Mutating a nanobody against L-dopachrome isomerase

Target, L-dopachrome isomerase from Acrobeloides nanus: MPFVVLTTNIPDNKLPSDLNQSITQFLAGLFNKPAPDFSVIVDAGKRFTIGGTSEPAVMLVIKSIGNYNETANIKYAKEISEFVQKNVGVGNDRCVIHFFPFETSEVSRFGTTIQEYRKNKK

Starting nanobody, numbered sequentially rather than by an antibody scheme: QVQLQESGGGLVQAGGSLRLSCAASGRTEDIYSMGWFRQAPGTEREFVAAIYDIGDATYYADSVKGRFTISIDKAKNTVYLQMNSLKPEDTAVYYCAAQVFEGDRDIETYWGQGTQVTVSS

Predicted complex (target, then binder):
């Protein structure tokens, strides 16, 4: 159940109109998770600086269950930064990514935690 | 552990149809979702369709919406992908995937070995 917030100082009308869909499709393939697991917010036009400057910048916060570890995150950092450069036009030196690992008790869908759903499924 | 066995791939002309099957065995009671991904040579793996255990909710990639239908026979623990109006760009190895609870706190993805679908023009 990944939750994604892409924050940028780039105005909304300067971003690809399908960015939420392209983020979803890209991360579904990268994380090996079905696209319907993803919730994506593109938070554009923000007062946002990296390194004290207002040049174009991106921050991603990506919360996910079960796929984060030291080795995987190295691959994710590289591939997500390349995706951002290609689709948003922001280089890796101005793209910050926060990986937040979650457990099934910390995520809810359908009015229950994922963990409680498992317990009641039997 | 969950084991996934795909079948039904093959060669078909553009505009034709195929039905893929994926039979699950092992800890099938721990399955949270099942679905299909595909990968053509030199490309990244692409999500195709999924069905979730809760509510039997179904979802499709935009590239296949209206042409492909995912369904499940729960008595057989088998998920199907009906692929209609096939196009050459649908040519890929199709992988069945299952998200499976691993204990109380985690979910892990299991994969089948893949089945080749080739659509000739």
């Amino acid at each position: 159940m990944p939750f994604v917030v892409l924050t940028t100082n780039i105005p909304d009308n300067k971003l690809p109109s399908d960015l939420n869909q392209s983020i979803t499709q890209f991360l579904a393939g990268l994380f090996n998770k079905p696209a319907p697991d993803f919730s994506v917010i593109v938070d554009a036009g923000k007062r946002f600086t990296i390194g004290g400057t207002s040049e174009p910048a991106v921050m991603l916060v990506i919360k996910s269950i079960g796929n984060y570890n030291e080795t995987a995150n190295i691959k994710y950092a590289k591939e997500i930064s390349e995706f951002v450069q290609k689709n948003v036009g922001v280089g890796n030196d101005r793209c910050v990514i926060h990986f937040f690992p979650f457990e099934t008790s910390e995520v809810s869908r359908f009015g229950t935690t994922i963990q409680e759903y498992r317990k009641n499924k039997k | 552990q969950v084991q996934l066995q795909e079948s039904g791939g093959g060669l078909v002309q553009a505009g034709g149809s195929l039905r893929l099957s994926c039979a699950a065995s092992g800890r099938t009671e721990d399955i949270y979702s099942m679905g299909w991904f595909r990968q053509a040579p030199g490309t990244e793996r692409e999500f195709v369709a999924a069905i979730y255990d809760i509510g039997d909710a179904t979802y499709y990639a935009d590239s296949v919406k209206g042409r492909f239908t995912i369904s499940i026979d729960k008595a057989k623990n088998t998920v199907y992908l009906q692929m209609n109006s096939l196009k050459p760009e649908d040519t890929a190895v199709y992988y069945c995937a299952a998200q499976v609870f691993e204990g109380d706190r985690d979910i892990e993805t299991y994969w089948g070995q893949g089945t080749q679908v080739t659509v000739s023009s």

All structures and effects on binding are computed estimates that have not been tested experimentally.

1. Would Tyr32→His + Ile54→Leu leave binding unaffected? Prediction: No, binding drops. In the starting nanobody, our first parent, CDR1 Tyr32 rests against target Ile114 and Tyr117, and CDR2 Ile54 against target Phe110 and Tyr117. A smaller, more polar ring and a differently branched chain may fit this hydrophobic patch poorly, but the variant yields no reliable pose to check.

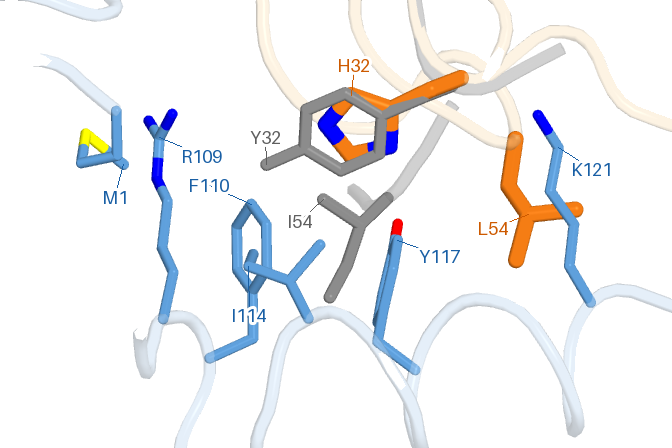
Tyr32→His + Ile54→Leu near target Phe110, Ile114 and Tyr117, with old side chains gray, new ones orange and target residues blue. Throughout, dashed lines are the polar contacts of just the one model drawn; only those that persist from model to model count as bonds in the text.

2. True or false: the Tyr32→Trp + Asp53→Tyr design binds about as well as the parent? Prediction: False; it binds better. Trp32 keeps target Ile114 and Tyr117 and also reaches Met1 and Phe110. In CDR2, Tyr53 gives up the aspartate's hydrogen bond to target Tyr117 and salt bridge to Lys121, only grazing both. The broader indole plausibly outweighs those losses, though neither mutation is tested alone. This design becomes the parent.

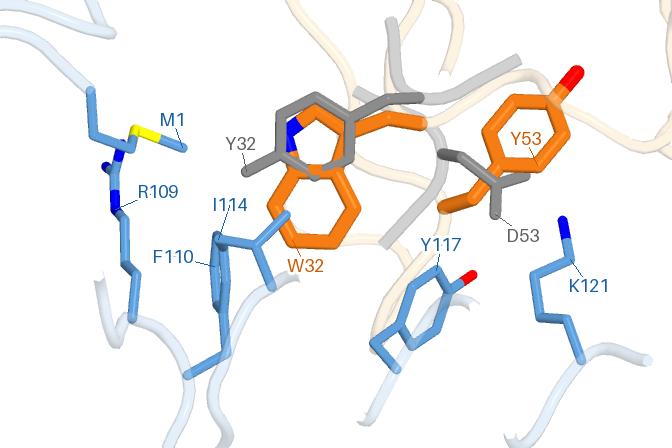
Tyr32→Trp + Asp53→Tyr with target Met1, Phe110, Ile114, Tyr117 and Lys121.

3. What does Ala57→Pro + Gln99→Glu do to binding strength? Prediction: It increases. CDR2 residue 57 touches target Phe110 before and after. CDR3 residue 99 stays against target Pro34 but trades a hydrogen bond to Asp37 for a nearby like charge. Proline may stiffen its loop, but the contacts do not explain the gain. Both mutations carry forward.

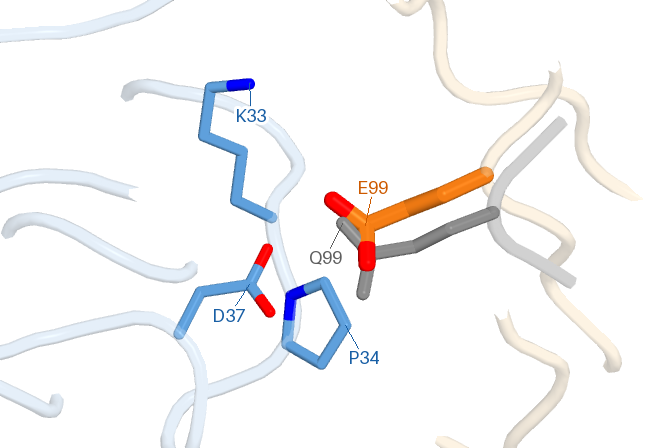
Gln99→Glu with target Lys33, Pro34 and Asp37.

4. Is binding indifferent to Phe101→Ile? Prediction: No, binding rises. This CDR3 residue loses target Thr104, keeps Ile114, Tyr117 and Arg118, and adds a backbone hydrogen bond to Arg118. Several neighboring hydrogen bonds shift, and binder Asp30 now packs against target Arg118. The compact, branched side chain seems to seat the loops better on this helix. Ile101 joins the parent.

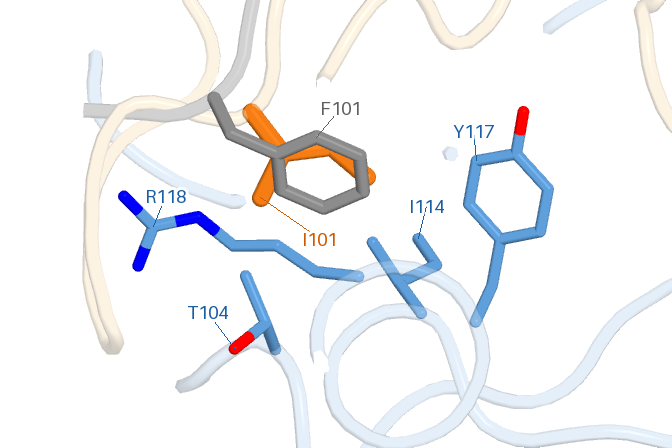
Phe101→Ile with target Thr104, Ile114, Tyr117 and Arg118.

5. Does the Tyr53→Phe + Glu99→Asp design bind about as well as the parent? Prediction: No, it binds far worse. Residue 53 still just brushes target Tyr117, and the shorter acid at 99 remains by Pro34 and Asp37. Binder Tyr52 gains a hydrogen bond to the target Pro36 backbone, while framework Phe47 loses Pro34. Such modest changes leave the large drop unexplained.

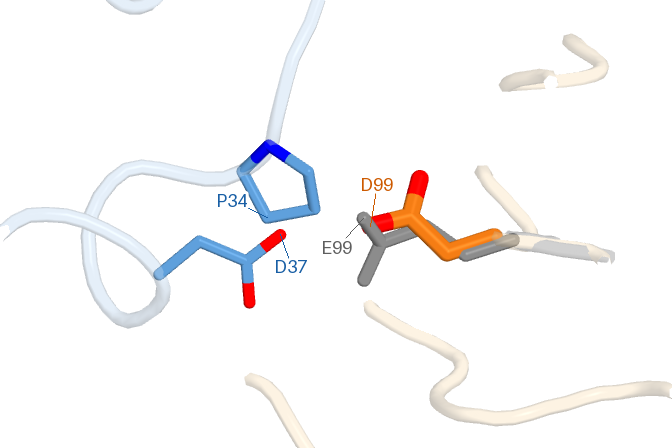
Glu99→Asp with target Pro34 and Asp37.

6. How does Asp106→Asn affect binding strength? Prediction: It is essentially unchanged. Either side chain at this CDR3 position merely skims target Ile65, Gly66 and Thr104, so the charge probably contributes little. The parent stays.

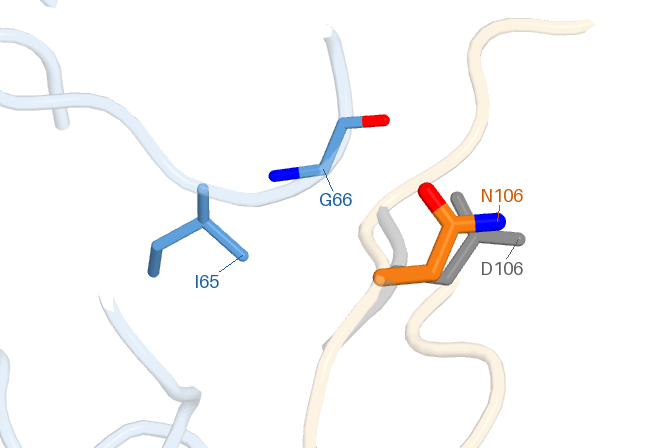
Asp106→Asn with target Ile65 and Gly66.

7. Would Pro57→Arg + Glu102→Gln leave binding as it is? Prediction: No, binding drops. Arg57 still meets target Phe110, but CDR3 residue 102 loses its backbone hydrogen bond to Arg118. Hydrogen bonds from binder Ile31, Tyr59 and Ile101 also disappear. Both mutations make the binder more positive, which may not suit a surface bearing target Arg109 and Arg118.

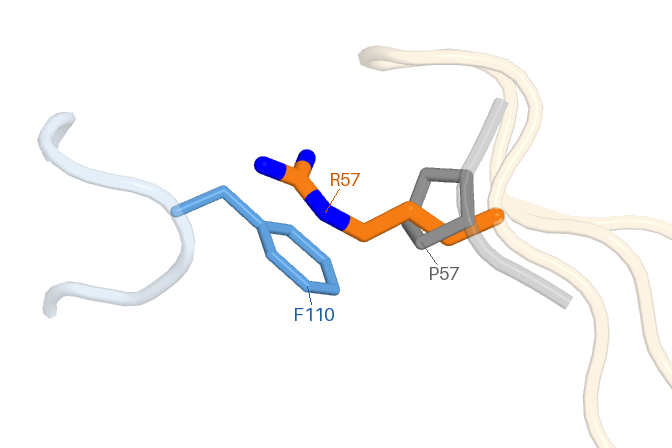
Pro57→Arg with target Phe110.

8. True or false: the Ile31→Thr + Tyr59→Leu design and the parent bind about equally? Prediction: True. CDR1 residue 31 bonds to target Tyr117 through its backbone, which threonine preserves. In CDR2, Leu59 loses the hydrogen bond to target Arg109 and most contact with Pro36. Binder Phe47 and Tyr52 also lose some packing, while Thr109 gains target Pro34. The losses appear tolerable in this pairing, and the parent stays.

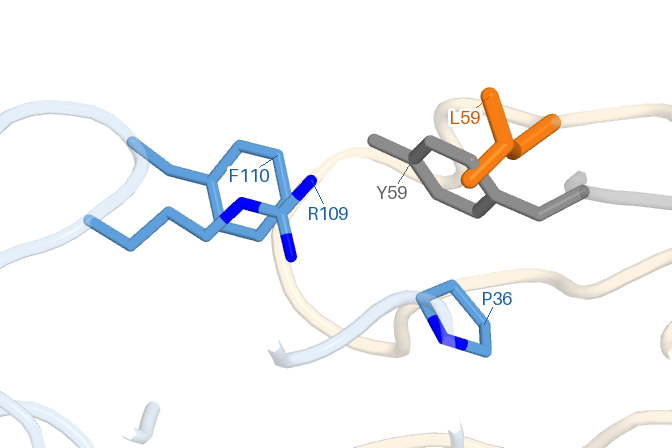
Tyr59→Leu with target Pro36, Arg109 and Phe110.

9. What is the impact of Glu99→Pro + Thr109→Ser? Prediction: Binding weakens sharply, and no dependable pose emerges. In the parent, Glu99 lies against target Pro34, and CDR3 Thr109 hydrogen-bonds to the backbone of target Asn32. Serine keeps a hydroxyl whereas proline restricts the backbone, so a distorted CDR3 is a plausible but unproven cause.

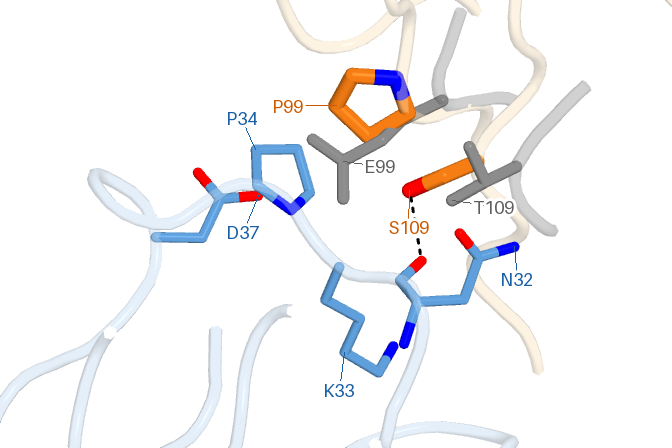
Glu99→Pro + Thr109→Ser with target Asn32, Lys33, Pro34 and Asp37.

10. Would Tyr52→Phe leave binding unaffected? Prediction: No, binding drops. The CDR2 ring still sits against target Met1, Pro36 and Phe110, but its hydrogen bonds to the side chain and backbone of Asp37 vanish. Only a hydroxyl is removed, so we can reasonably infer that those bonds matter.

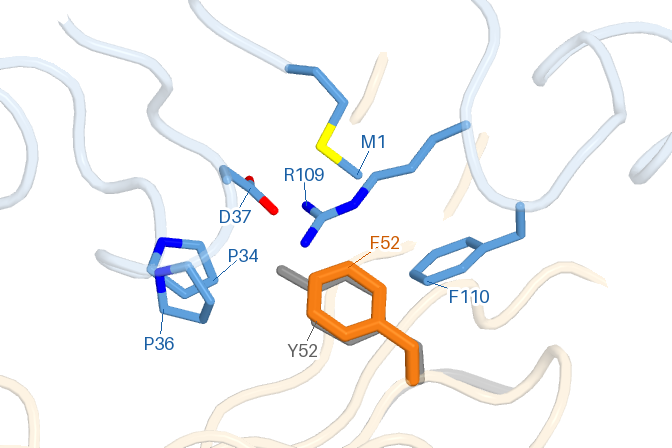
Tyr52→Phe with target Met1, Pro36, Asp37 and Phe110.

11. Does the Asp30→Glu + Tyr52→Gly design match the parent? Prediction: No, it binds far worse, with no trustworthy pose. Glycine removes the ring as well as the hydroxyl at 52, probably leaving a gap. Lengthening CDR1 Asp30 may also disturb its salt bridge to target Arg118.

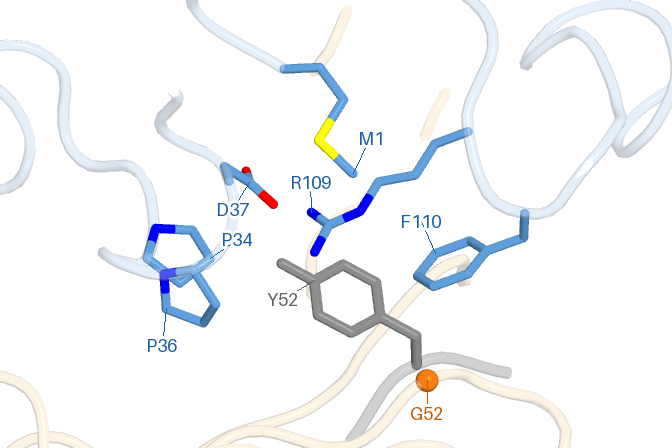
Tyr52→Gly, laid onto the parent's pose, with target Met1, Pro36, Asp37 and Phe110.

12. What happens to binding strength with Glu99→Gly + Ile107→Thr? Prediction: It falls steeply. Gly99 hardly reaches target Pro34, and CDR3 residue 107 leaves the hydrophobic target Ile65 and Ile114 for Pro34. Binder Asp30 loses its salt bridge to target Arg118, and new contacts appear around Ala35 to Asp37. Two smaller side chains may let the whole interface slip.

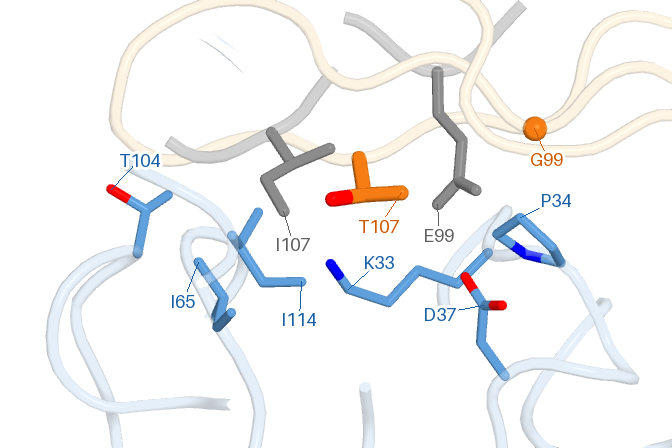
Glu99→Gly + Ile107→Thr with target Pro34, Asp37, Ile65 and Ile114.

13. Is binding unchanged by Asp104→Gly + Asp106→Arg? Prediction: No, it drops. CDR3 residue 104 keeps its backbone bonds to target Thr104 but loses the side-chain hydrogen bond to Gln115. Arg106 remains peripheral, just grazing target Ile65, Gly66 and Thr104. The lost bond, a looser loop or the added positive charge could each contribute.

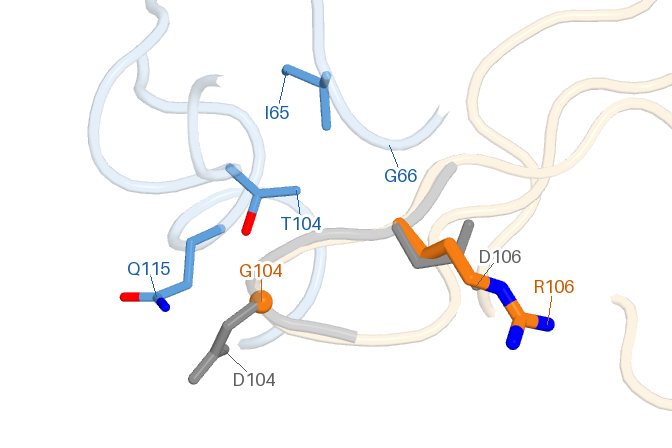
Asp104→Gly + Asp106→Arg with target Ile65, Gly66, Thr104 and Gln115.

14. True or false: the Tyr59→Val + Ile101→Phe design binds about as well as the parent? Prediction: False; it binds far worse. Phe101 regains target Thr104 but loses the backbone bond to Arg118, reversing the favorable mutation of design 4. Val59 loses target Arg109 and scarcely meets Pro36. Leucine sheds the same contacts in design 8 without evident cost, so the reversal probably contributes, though valine may add to the drop.

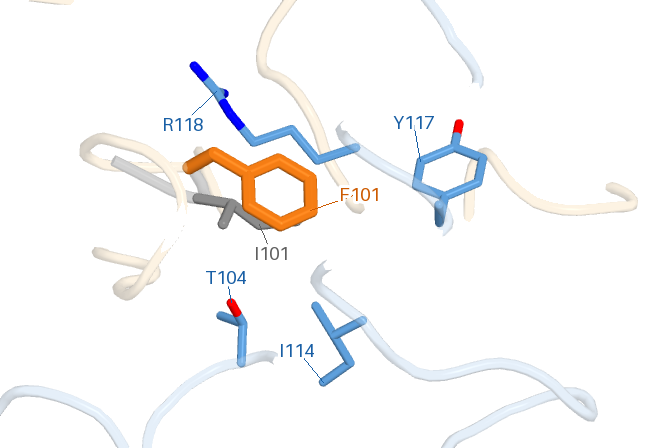
Ile101→Phe with target Thr104, Ile114, Tyr117 and Arg118.

15. How does Glu29→Gln + Ile101→Asp affect binding strength? Prediction: It decreases greatly, and the pose cannot be placed reliably. CDR1 Glu29 has only a glancing contact with target Lys121, whereas Ile101 nestles against Ile114, Tyr117 and Arg118. Putting a charge into that largely nonpolar contact is the likelier problem.

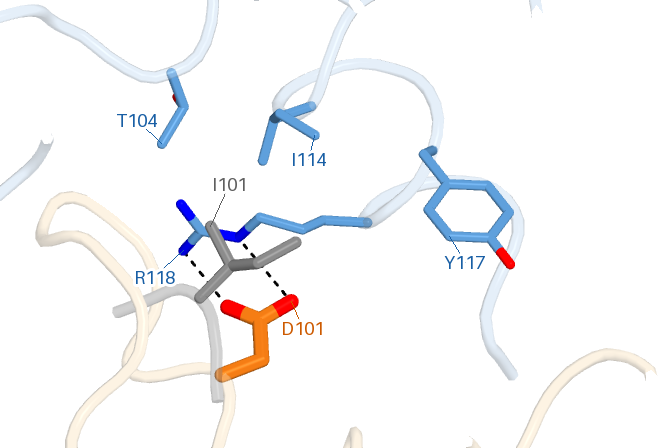
Ile101→Asp with target Thr104, Ile114, Tyr117 and Arg118.

16. Would Trp32→Arg + Pro57→Asn leave binding intact? Prediction: No, binding drops heavily, and no credible pose is found. Trp32 covers target Met1, Phe110, Ile114 and Tyr117, and Pro57 also touches Phe110. Charged and polar replacements presumably suit this hydrophobic surface poorly, though their shares cannot be separated.

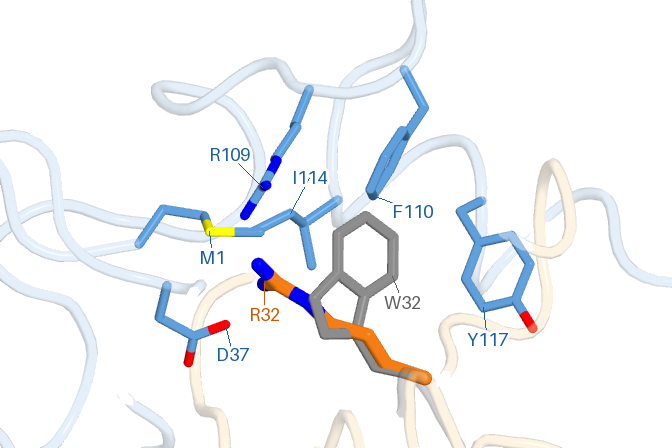
Trp32→Arg, laid onto the parent's pose, with target Met1, Phe110, Ile114 and Tyr117.

17. Do the Tyr52→Phe + Ile101→Val design and the parent bind about equally? Prediction: No, the variant binds worse. Phe52 again lacks the bonds to target Asp37 and here loses Met1 too. The shorter Val101 keeps target Ile114 and Arg118 but no longer reaches Tyr117. Since Tyr52→Phe alone already lowers predicted binding, valine's own effect is unclear.

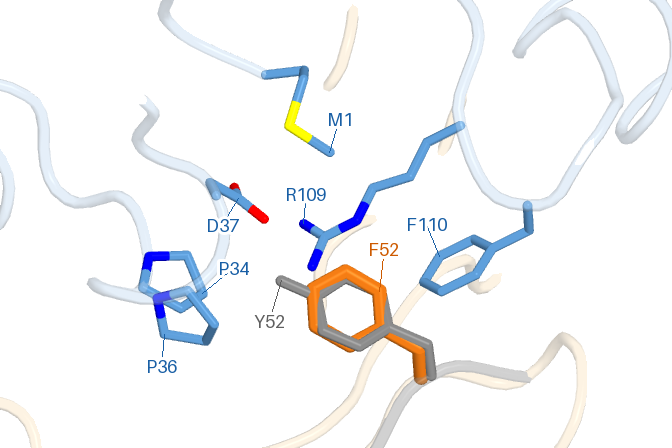
Tyr52→Phe with target Met1, Pro36, Asp37 and Phe110.

The best design overall is design 4, carrying Tyr32→Trp + Asp53→Tyr + Ala57→Pro + Gln99→Glu + Phe101→Ile. It is predicted to bind far better than the starting nanobody, with moderate confidence in the modeled interface.

Its sequence: QVQLQESGGGLVQAGGSLRLSCAASGRTEDIWSMGWFRQAPGTEREFVAAIYYIGDPTYYADSVKGRFTISIDKAKNTVYLQMNSLKPEDTAVYYCAAEVIEGDRDIETYWGQGTQVTVSS

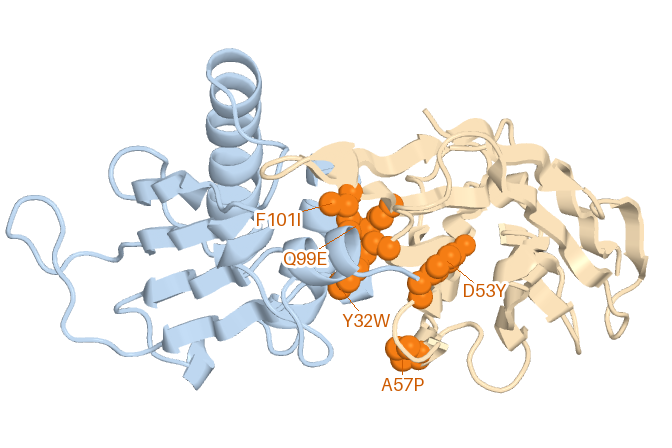
The final complex, with the target pale blue, the binder pale orange and side chains that differ from the start as orange spheres.

So what does this target want? The predictions favor hydrophobic cover over its Met1, Phe110, Ile114 and Tyr117: a large aromatic at binder position 32, isoleucine rather than phenylalanine at 101, and support from Ile54, Pro57 and Ile107. They favor tyrosine at 52, where the ring packs and the hydroxyl bonds to target Asp37. The evidence is cleanest at 52 and 101, where single mutations show an effect.

Around this core, the favored design pairs binder Asp30 with target Arg118, Asp104 with target Gln115, and Arg105 with target Glu103. It keeps Glu99 against target Pro34 despite the neighboring Asp37. Binder positions 31, 59 and 106 tolerate at least some change.

The predictions disfavor stripping the hydroxyl or ring from 52. Judging from paired mutations, they also disfavor charged or more polar residues at the hydrophobic positions, Asp, Pro or Gly at 99, and replacing acidic CDR3 residues while adding arginine.